The target is a sigma-70 family RNA polymerase sigma factor from Pedobacter.

Target sequence: MTSLDEKKILEELNAGNYQAFTVLYEKYWETLFLYVQRIIHNESEAKDIIQDTFLTIWNLKGKLGHVHSFKAYALTIAGRKALRHIRNHAHKTELIDGFITFLKDHEPNALDQLIKNELAIFVNQEIDKMPERMRETYKKSREEGLSNREIAALMEVSDQTVKKQINYSLRHLRLGLSKFHVLFIFCFLFQ

Starting minibinder sequence: SDEEDDKVLRLLGALHNDPDNISPEEIKEIADFLGIPVSTVEKMLSSGSAKVLAKMIKLKYAQ

This is the structural model for those sequences.
Amino acid sequence: MTSLDEKKILEELNAGNYQAFTVLYEKYWETLFLYVQRIIHNESEAKDIIQDTFLTIWNLKGKLGHVHSFKAYALTIAGRKALRHIRNHAHKTELIDGFITFLKDHEPNALDQLIKNELAIFVNQEIDKMPERMRETYKKSREEGLSNREIAALMEVSDQTVKKQINYSLRHLRLGLSKFHVLFIFCFLFQ
Amino acid sequence: SDEEDDKVLRLLGALHNDPDNISPEEIKEIADFLGIPVSTVEKMLSSGSAKVLAKMIKLKYAQ
Repeated sequence: MTSLDEKKILEELNAGNYQAFTVLYEKYWETLFLYVQRIIHNESEAKDIIQDTFLTIWNLKGKLGHVHSFKAYALTIAGRKALRHIRNHAHKTELIDGFITFLKDHEPNALDQLIKNELAIFVNQEIDKMPERMRETYKKSREEGLSNREIAALMEVSDQTVKKQINYSLRHLRLGLSKFHVLFIFCFLFQ
Repeated sequence: SDEEDDKVLRLLGALHNDPDNISPEEIKEIADFLGIPVSTVEKMLSSGSAKVLAKMIKLKYAQ
């Protein structure tokens, strides 16, 4: 399909032609999905973002006269929705855990090893600031490798209480890392 | 704002698509967004740490 053909289809979409909308949807939904997945790893949430993107574009029919490239326009909308999803839906604990996992799995050069070591020191300091029960639960899970069931038995609490304590500990770490110390660690290392 | 979001998307795209050809303007924008020195961003890029920079940007944005 040439850019002139796509421009005509975009004009028809702007005029309210549902068949033109369907053509653009079929052509671009996978491209948008792969793009959104770079930001949001959850497949179901990424699919929801794509559906909302196309609904938004359909509802903007009559207002698309300034659009030269449907692909670029749709990617912009989808990207914004994906970023706002991160900010609004508080998958912040998953971002922190994913960052820590990435550092563990990354084959480091010397710089990455320095970052990993300083981050480990900082994480331990933040763990030491946790309430005693939260800290104990986190250490048994992450440092001793105990299952939630084993931790629950040792601490005489439910499996669900253990899950909640682990989630709260990750939120505690995320706040410390993102506000004050990840960027400070980089500045300190490269003075 | 739409302007901040578009800038973040552009920087993430550059780091993902072409990490070896990050422009001086993009390096400065990354440094300013993260609140770290330009020399630190340059050092990280030259050592192949573009994915780390991208994760730092997402973490800062999620603040």

All structures here were modelled rather than measured, so read every effect on binding as a prediction.

## Step 1

Provided D was changed to S at position 2, in the binder's first helix, its hold on the target was predicted to loosen. The mutation removed a negative charge, but neither version settled reliably on the target, so contacts could not explain the loss. The starting design remained the template, the best design so far.

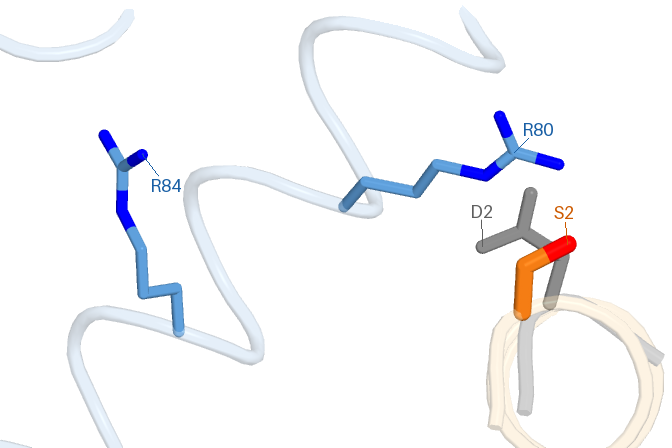
D to S at position 2 near target R80 and R84, with the old side chain gray, the new one orange and target residues blue. Throughout, dashed lines are the polar contacts of just the one model drawn; the text counts only contacts that most of the models share.

## Step 2

In this model, I to P at loop position 36 appeared to leave the binder no better or worse at binding. Proline restricts the backbone, but the binder's placement was uncertain with either residue. The template kept I36.

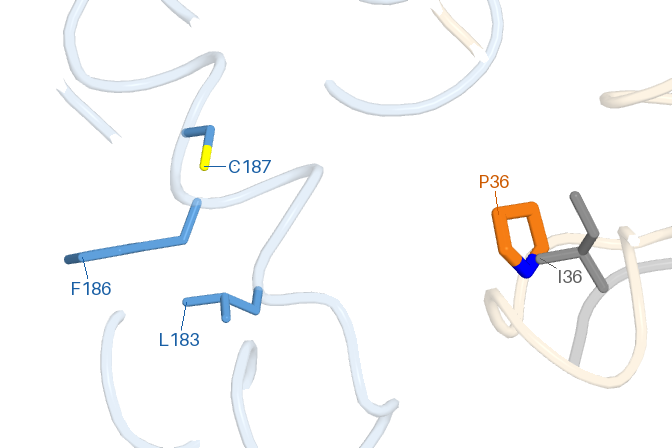
I to P at position 36, with target L183, F186 and C187.

## Step 3

With D to Q at position 5 in place, the target was predicted to be engaged less well than by the template. This also took a negative charge from the first helix. Again there were no dependable contacts to compare, and D5 stayed.

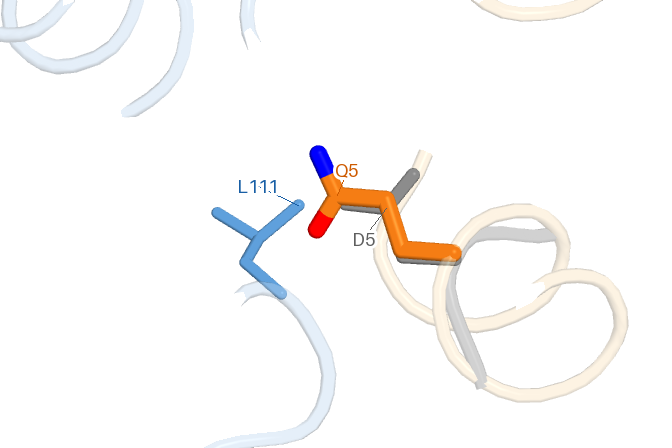
D to Q at position 5, with target L111 and the old binder overlaid on the new pose.

## Step 4

When A to Y at position 54 was engineered into the fourth helix, the target gained a tighter predicted partner. The binder now took up a defined position, with Y54 hydrogen bonding to the backbone of target R38. Tyrosine offers reach and a hydroxyl that alanine lacks, which may have helped it settle. This variant became the template.

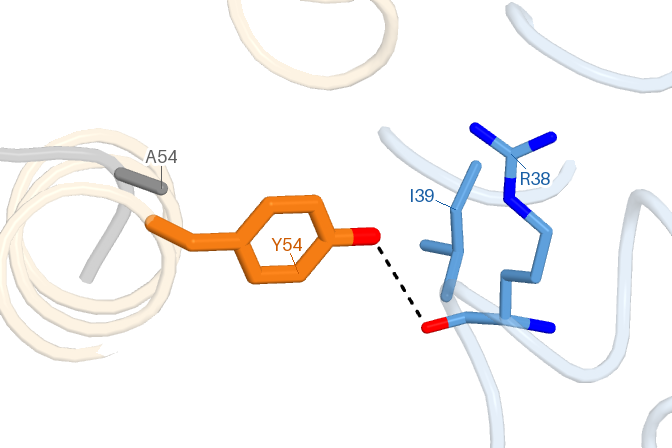
A to Y at position 54, with target R38 and I39.

## Step 5

As I read the prediction, T to E at position 40 was a large loss for binding. T40, in the third helix, had only grazed target L114, yet with glutamate the binder no longer docked convincingly. A longer, charged side chain may have been unwelcome beside that leucine, though so light a contact explained little. T40 was retained.

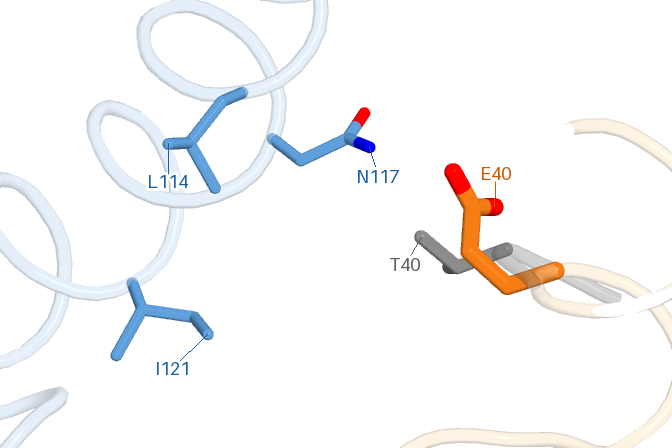
T to E at position 40, with target L114, N117 and I121.

## Step 6

Under the K to Y mutation at position 55, the modelled interaction was essentially unaffected. K55, in the fourth helix, already rested against target F99 and F102; tyrosine kept both and added G98. The hydrocarbon stretch of lysine apparently covered these rings about as well as another ring could. The template kept K55.

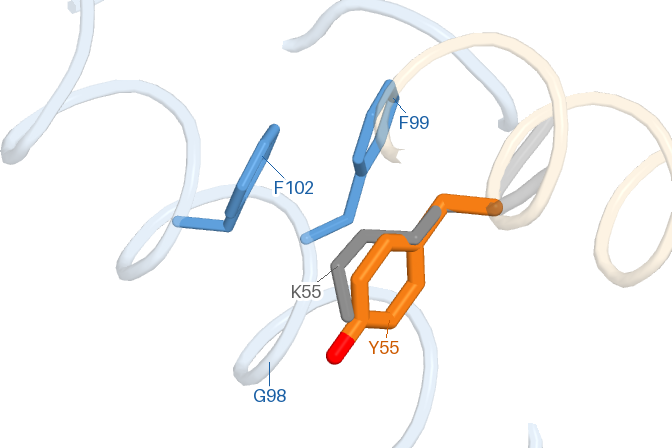
K to Y at position 55, with target G98, F99 and F102.

## Step 7

Once L was changed to N at position 9, the binder's predicted hold loosened sharply. L9 had nestled from the first helix against target G79, R80 and L83, whereas the variant had no trustworthy placement. A polar amide was probably a poor substitute for leucine on this patch. The mutation was discarded.

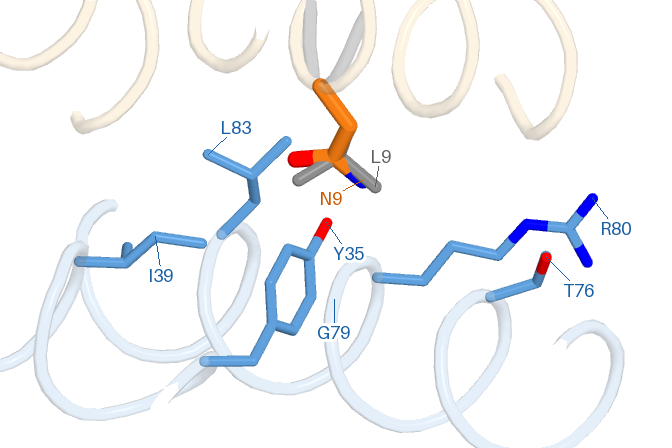
L to N at position 9, with target Y35, I39, T76, G79, R80 and L83 and the variant overlaid on the earlier pose.

## Step 8

In this model, Q to I at position 63 appeared to make the binder better at binding. The terminal glutamine had merely brushed target K92, while isoleucine lay against it, although the backbone of binder A62 lost its hydrogen bond to that lysine. Nonpolar contact with the lysine's carbon chain may have outweighed the lost bond. I63 joined Y54 in the template.

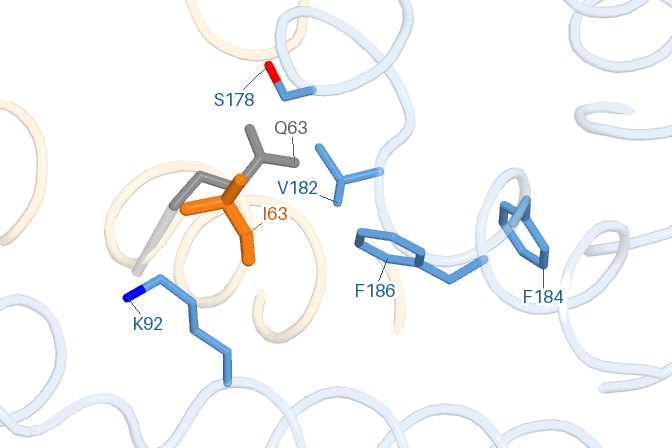
Q to I at position 63, with target K92, S178, V182, F184 and F186.

## Step 9

With D to L at position 5 in place, predicted engagement of the target was far poorer than the template's. D5 had formed a salt bridge with target R84; leucine could not, and the binder's placement became uncertain. Together with the earlier glutamine result, this suggested that the negative charge mattered. D5 stayed.

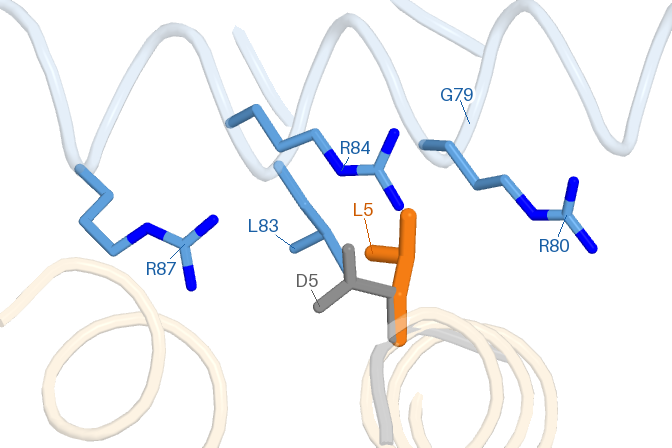
D to L at position 5, with target G79, R80, L83, R84 and R87 and the variant overlaid on the earlier pose.

## Step 10

Engineering G to D at position 13 gave the target what was computed to be a tighter partner. Glycine, in the first helix, had made only glancing contact with target R38. Aspartate formed a salt bridge with that arginine, and both touched and hydrogen bonded to target Y35. One short acidic side chain thus served two neighbours, which likely explained the gain. D13 was carried forward.

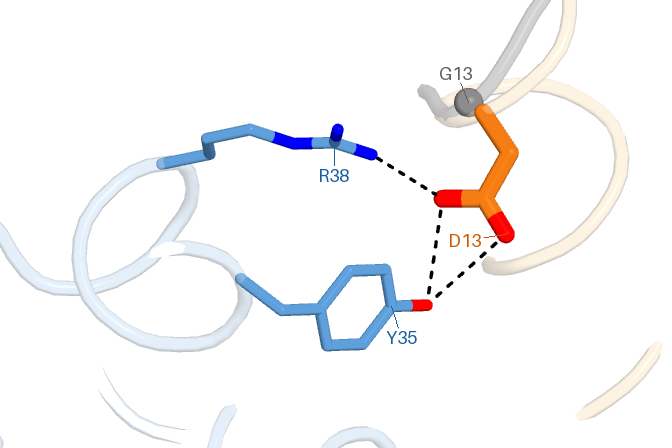
G to D at position 13, with target Y35 and R38.

## Step 11

The way I saw it, K to L at position 58 was a predicted gain for binding. K58, in the fourth helix, had hydrogen bonded to the backbone of target I39. Leucine gave up that bond and leaned against the isoleucine instead, suggesting that a hydrophobic fit was worth more here. L58 entered the template.

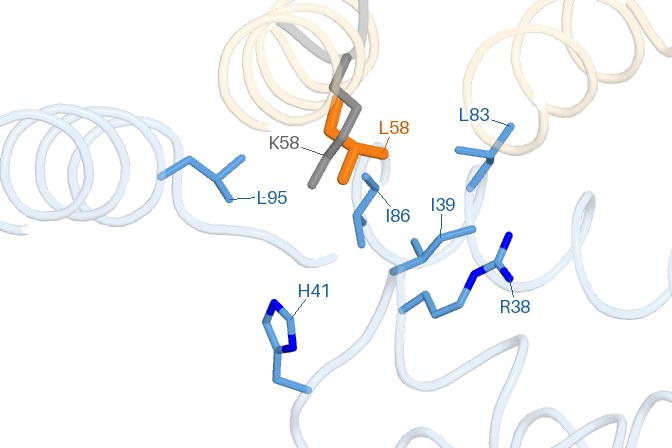
K to L at position 58, with target R38, I39, H41, L83, I86 and L95.

## Step 12

Under the L to H mutation at position 58, interaction was strongly disfavoured in the prediction. Histidine kept the contact with target I39, hydrogen bonded to its backbone and also reached target I86, but binder Y61 lost its backbone hydrogen bond to target R87. A rigid, polar ring may have fitted poorly between the isoleucines and disturbed the helix end. Extra contacts did not mean a better design, and L58 remained.

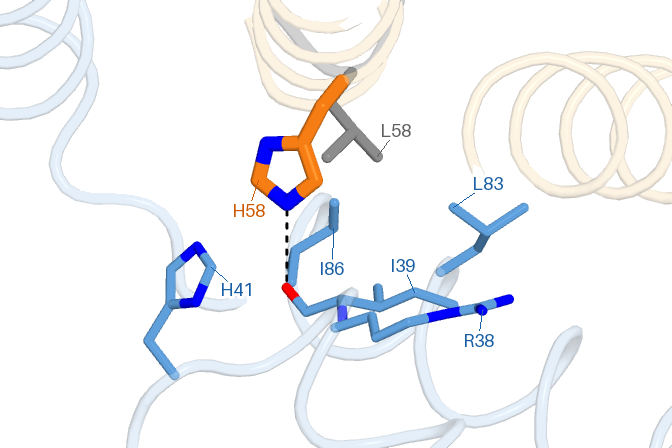
L to H at position 58, with target R38, I39, H41, L83 and I86.

## Step 13

Provided V was changed to H at position 52, the binder's hold was expected to loosen. V52, in the fourth helix, had sat against target L103 and E107. With histidine the binder shifted, and H52 met target F188 and hydrogen bonded to target Q191.

Binder E4 gained a salt bridge with target R87, while binder M56 and L59 reached target C187 and L183, respectively. However, binder K51 and K55 both left target F102, and K55 also left F99. The new contacts apparently did not repay the loss of that aromatic patch, so V52 stayed.

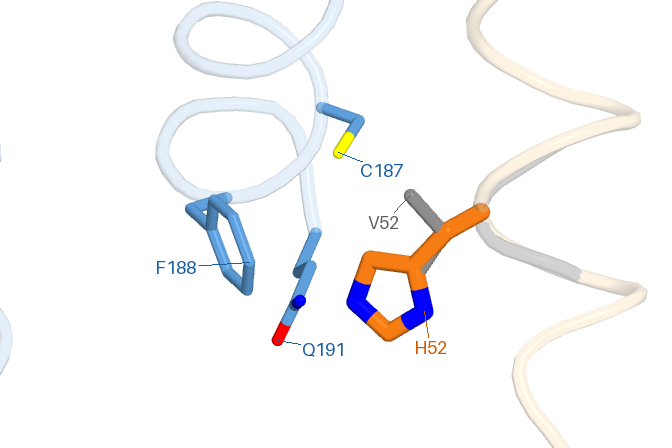
V to H at position 52, with target C187, F188 and Q191 and the old binder overlaid on the new pose.

## Step 14

In this model, I to L at position 63 left binding about the same. Both residues lay against target K92, so nonpolar character seemed to matter more than the exact branching. The template kept I63.

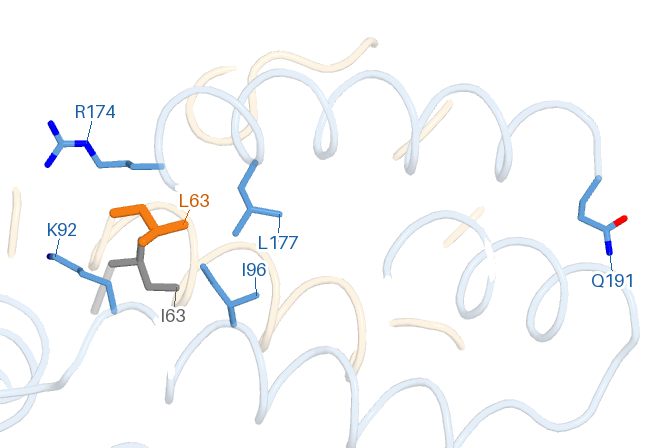
I to L at position 63, with target K92, I96, R174, L177 and Q191.

## Step 15

With Y to G at position 54 in place, the target was predicted to be engaged about as well as by the template. The hydrogen bond to the backbone of target R38 vanished and glycine made no lasting contact, while binder E4 gained a salt bridge with target R87. That bridge may have compensated, or the mutations adopted since step 4 may have made tyrosine dispensable. Y54 was retained.

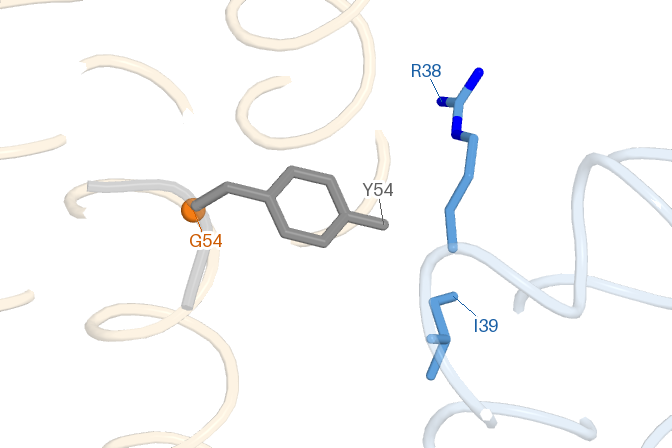
Y to G at position 54, with target R38 and I39.

## Step 16

When I to A at position 36 was engineered in, the target had an essentially unchanged predicted partner. Isoleucine had touched target E118 and F184, whereas alanine touched target F190. This loop position seemed not to need a large side chain. The template was unchanged.

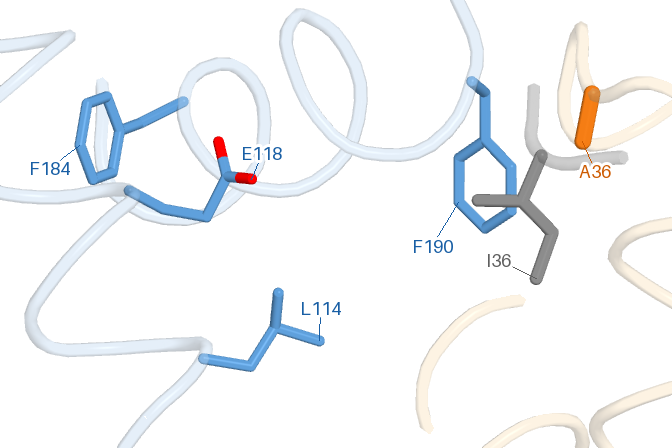
I to A at position 36, with target L114, E118, F184 and F190.

## Step 17

To my eye, L to N at position 9, now made on the updated template, was a major predicted loss. Asparagine kept none of leucine's contacts with target G79, R80 and L83, the binder shifted, and its K51 came away from target F102. The intervening gains evidently could not replace this hydrophobic anchor, and L9 stayed.

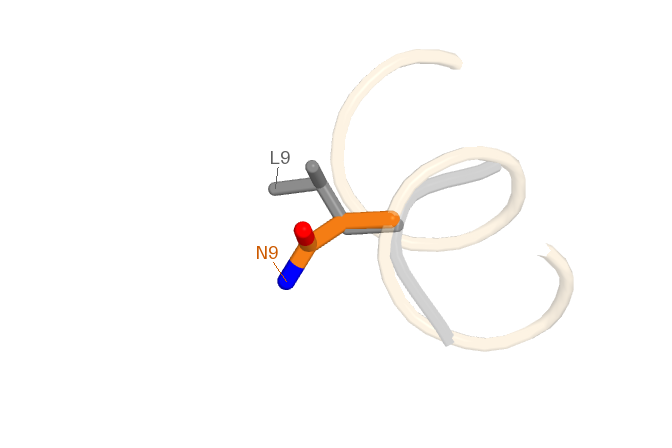
L to N at position 9, with the old binder overlaid on the new pose and no target residue near enough to draw.

## Step 18

Under the L to A mutation at position 12, the computed interaction was little affected. L12, in the first helix, had only skimmed target L83, and alanine made no persistent contact. Unlike nearby L9, this leucine appeared peripheral to the interface. The template kept L12.

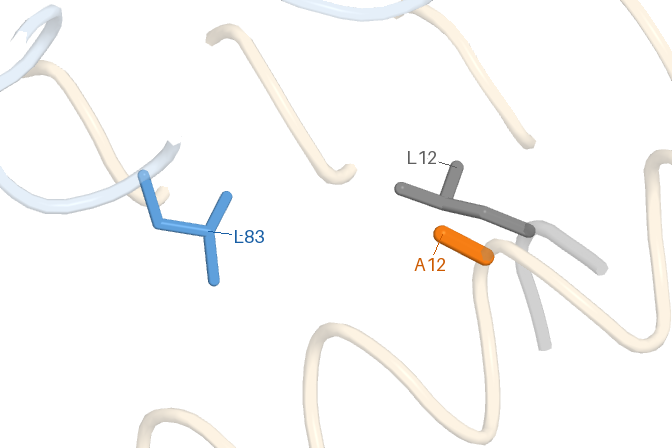
L to A at position 12, with target L83.

## What the target wants

Best design: SDEEDDKVLRLLDALHNDPDNISPEEIKEIADFLGIPVSTVEKMLSSGSAKVLYKMILLKYAI

This design carried four mutations: G to D at position 13, A to Y at 54, K to L at 58 and Q to I at 63. It was predicted to bind far better than the start, with a confidently modelled interface.

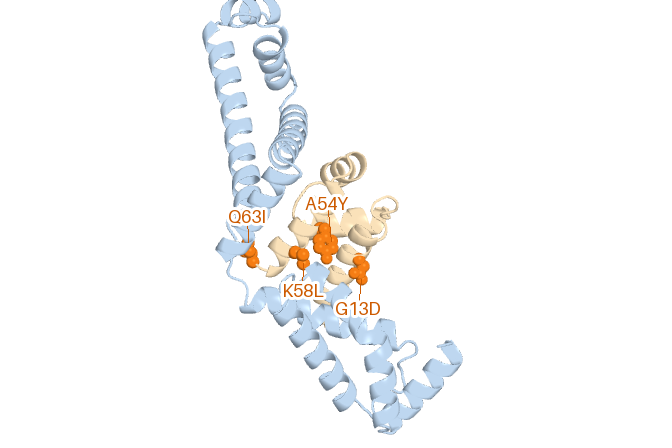
The final complex, with the target pale blue, the binder pale orange and side chains that differ from the start as orange spheres.

The predictions favoured a first helix with acidic residues around a hydrophobic anchor. Binder D2 paired with target R80 and R84, D5 with R84, D6 with R80, and D13 with R38 and Y35. Among them, binder L9 rested on target G79, R80 and L83, with V8 beside it on L83. Binder H16 added a hydrogen bond to target R38.

Along the fourth helix, they favoured mostly nonpolar contact. Binder K51, V52, K55, M56 and L59 covered the target surface around L95, F99, F102 and L103, while binder Y61 and A62 met target L83, I86 and R87. Leucine was preferred at binder position 58, against target I39, and either isoleucine or leucine suited position 63, against target K92. Binder positions 12, 36 and 55 tolerated the substitutions tried, as did 54 in the mature interface.

The predictions argued against removing the binder's negative charge at position 2 or 5, putting a polar residue such as asparagine at 9, introducing glutamate at 40, or placing histidine at 52 or 58, even where it made a new hydrogen bond.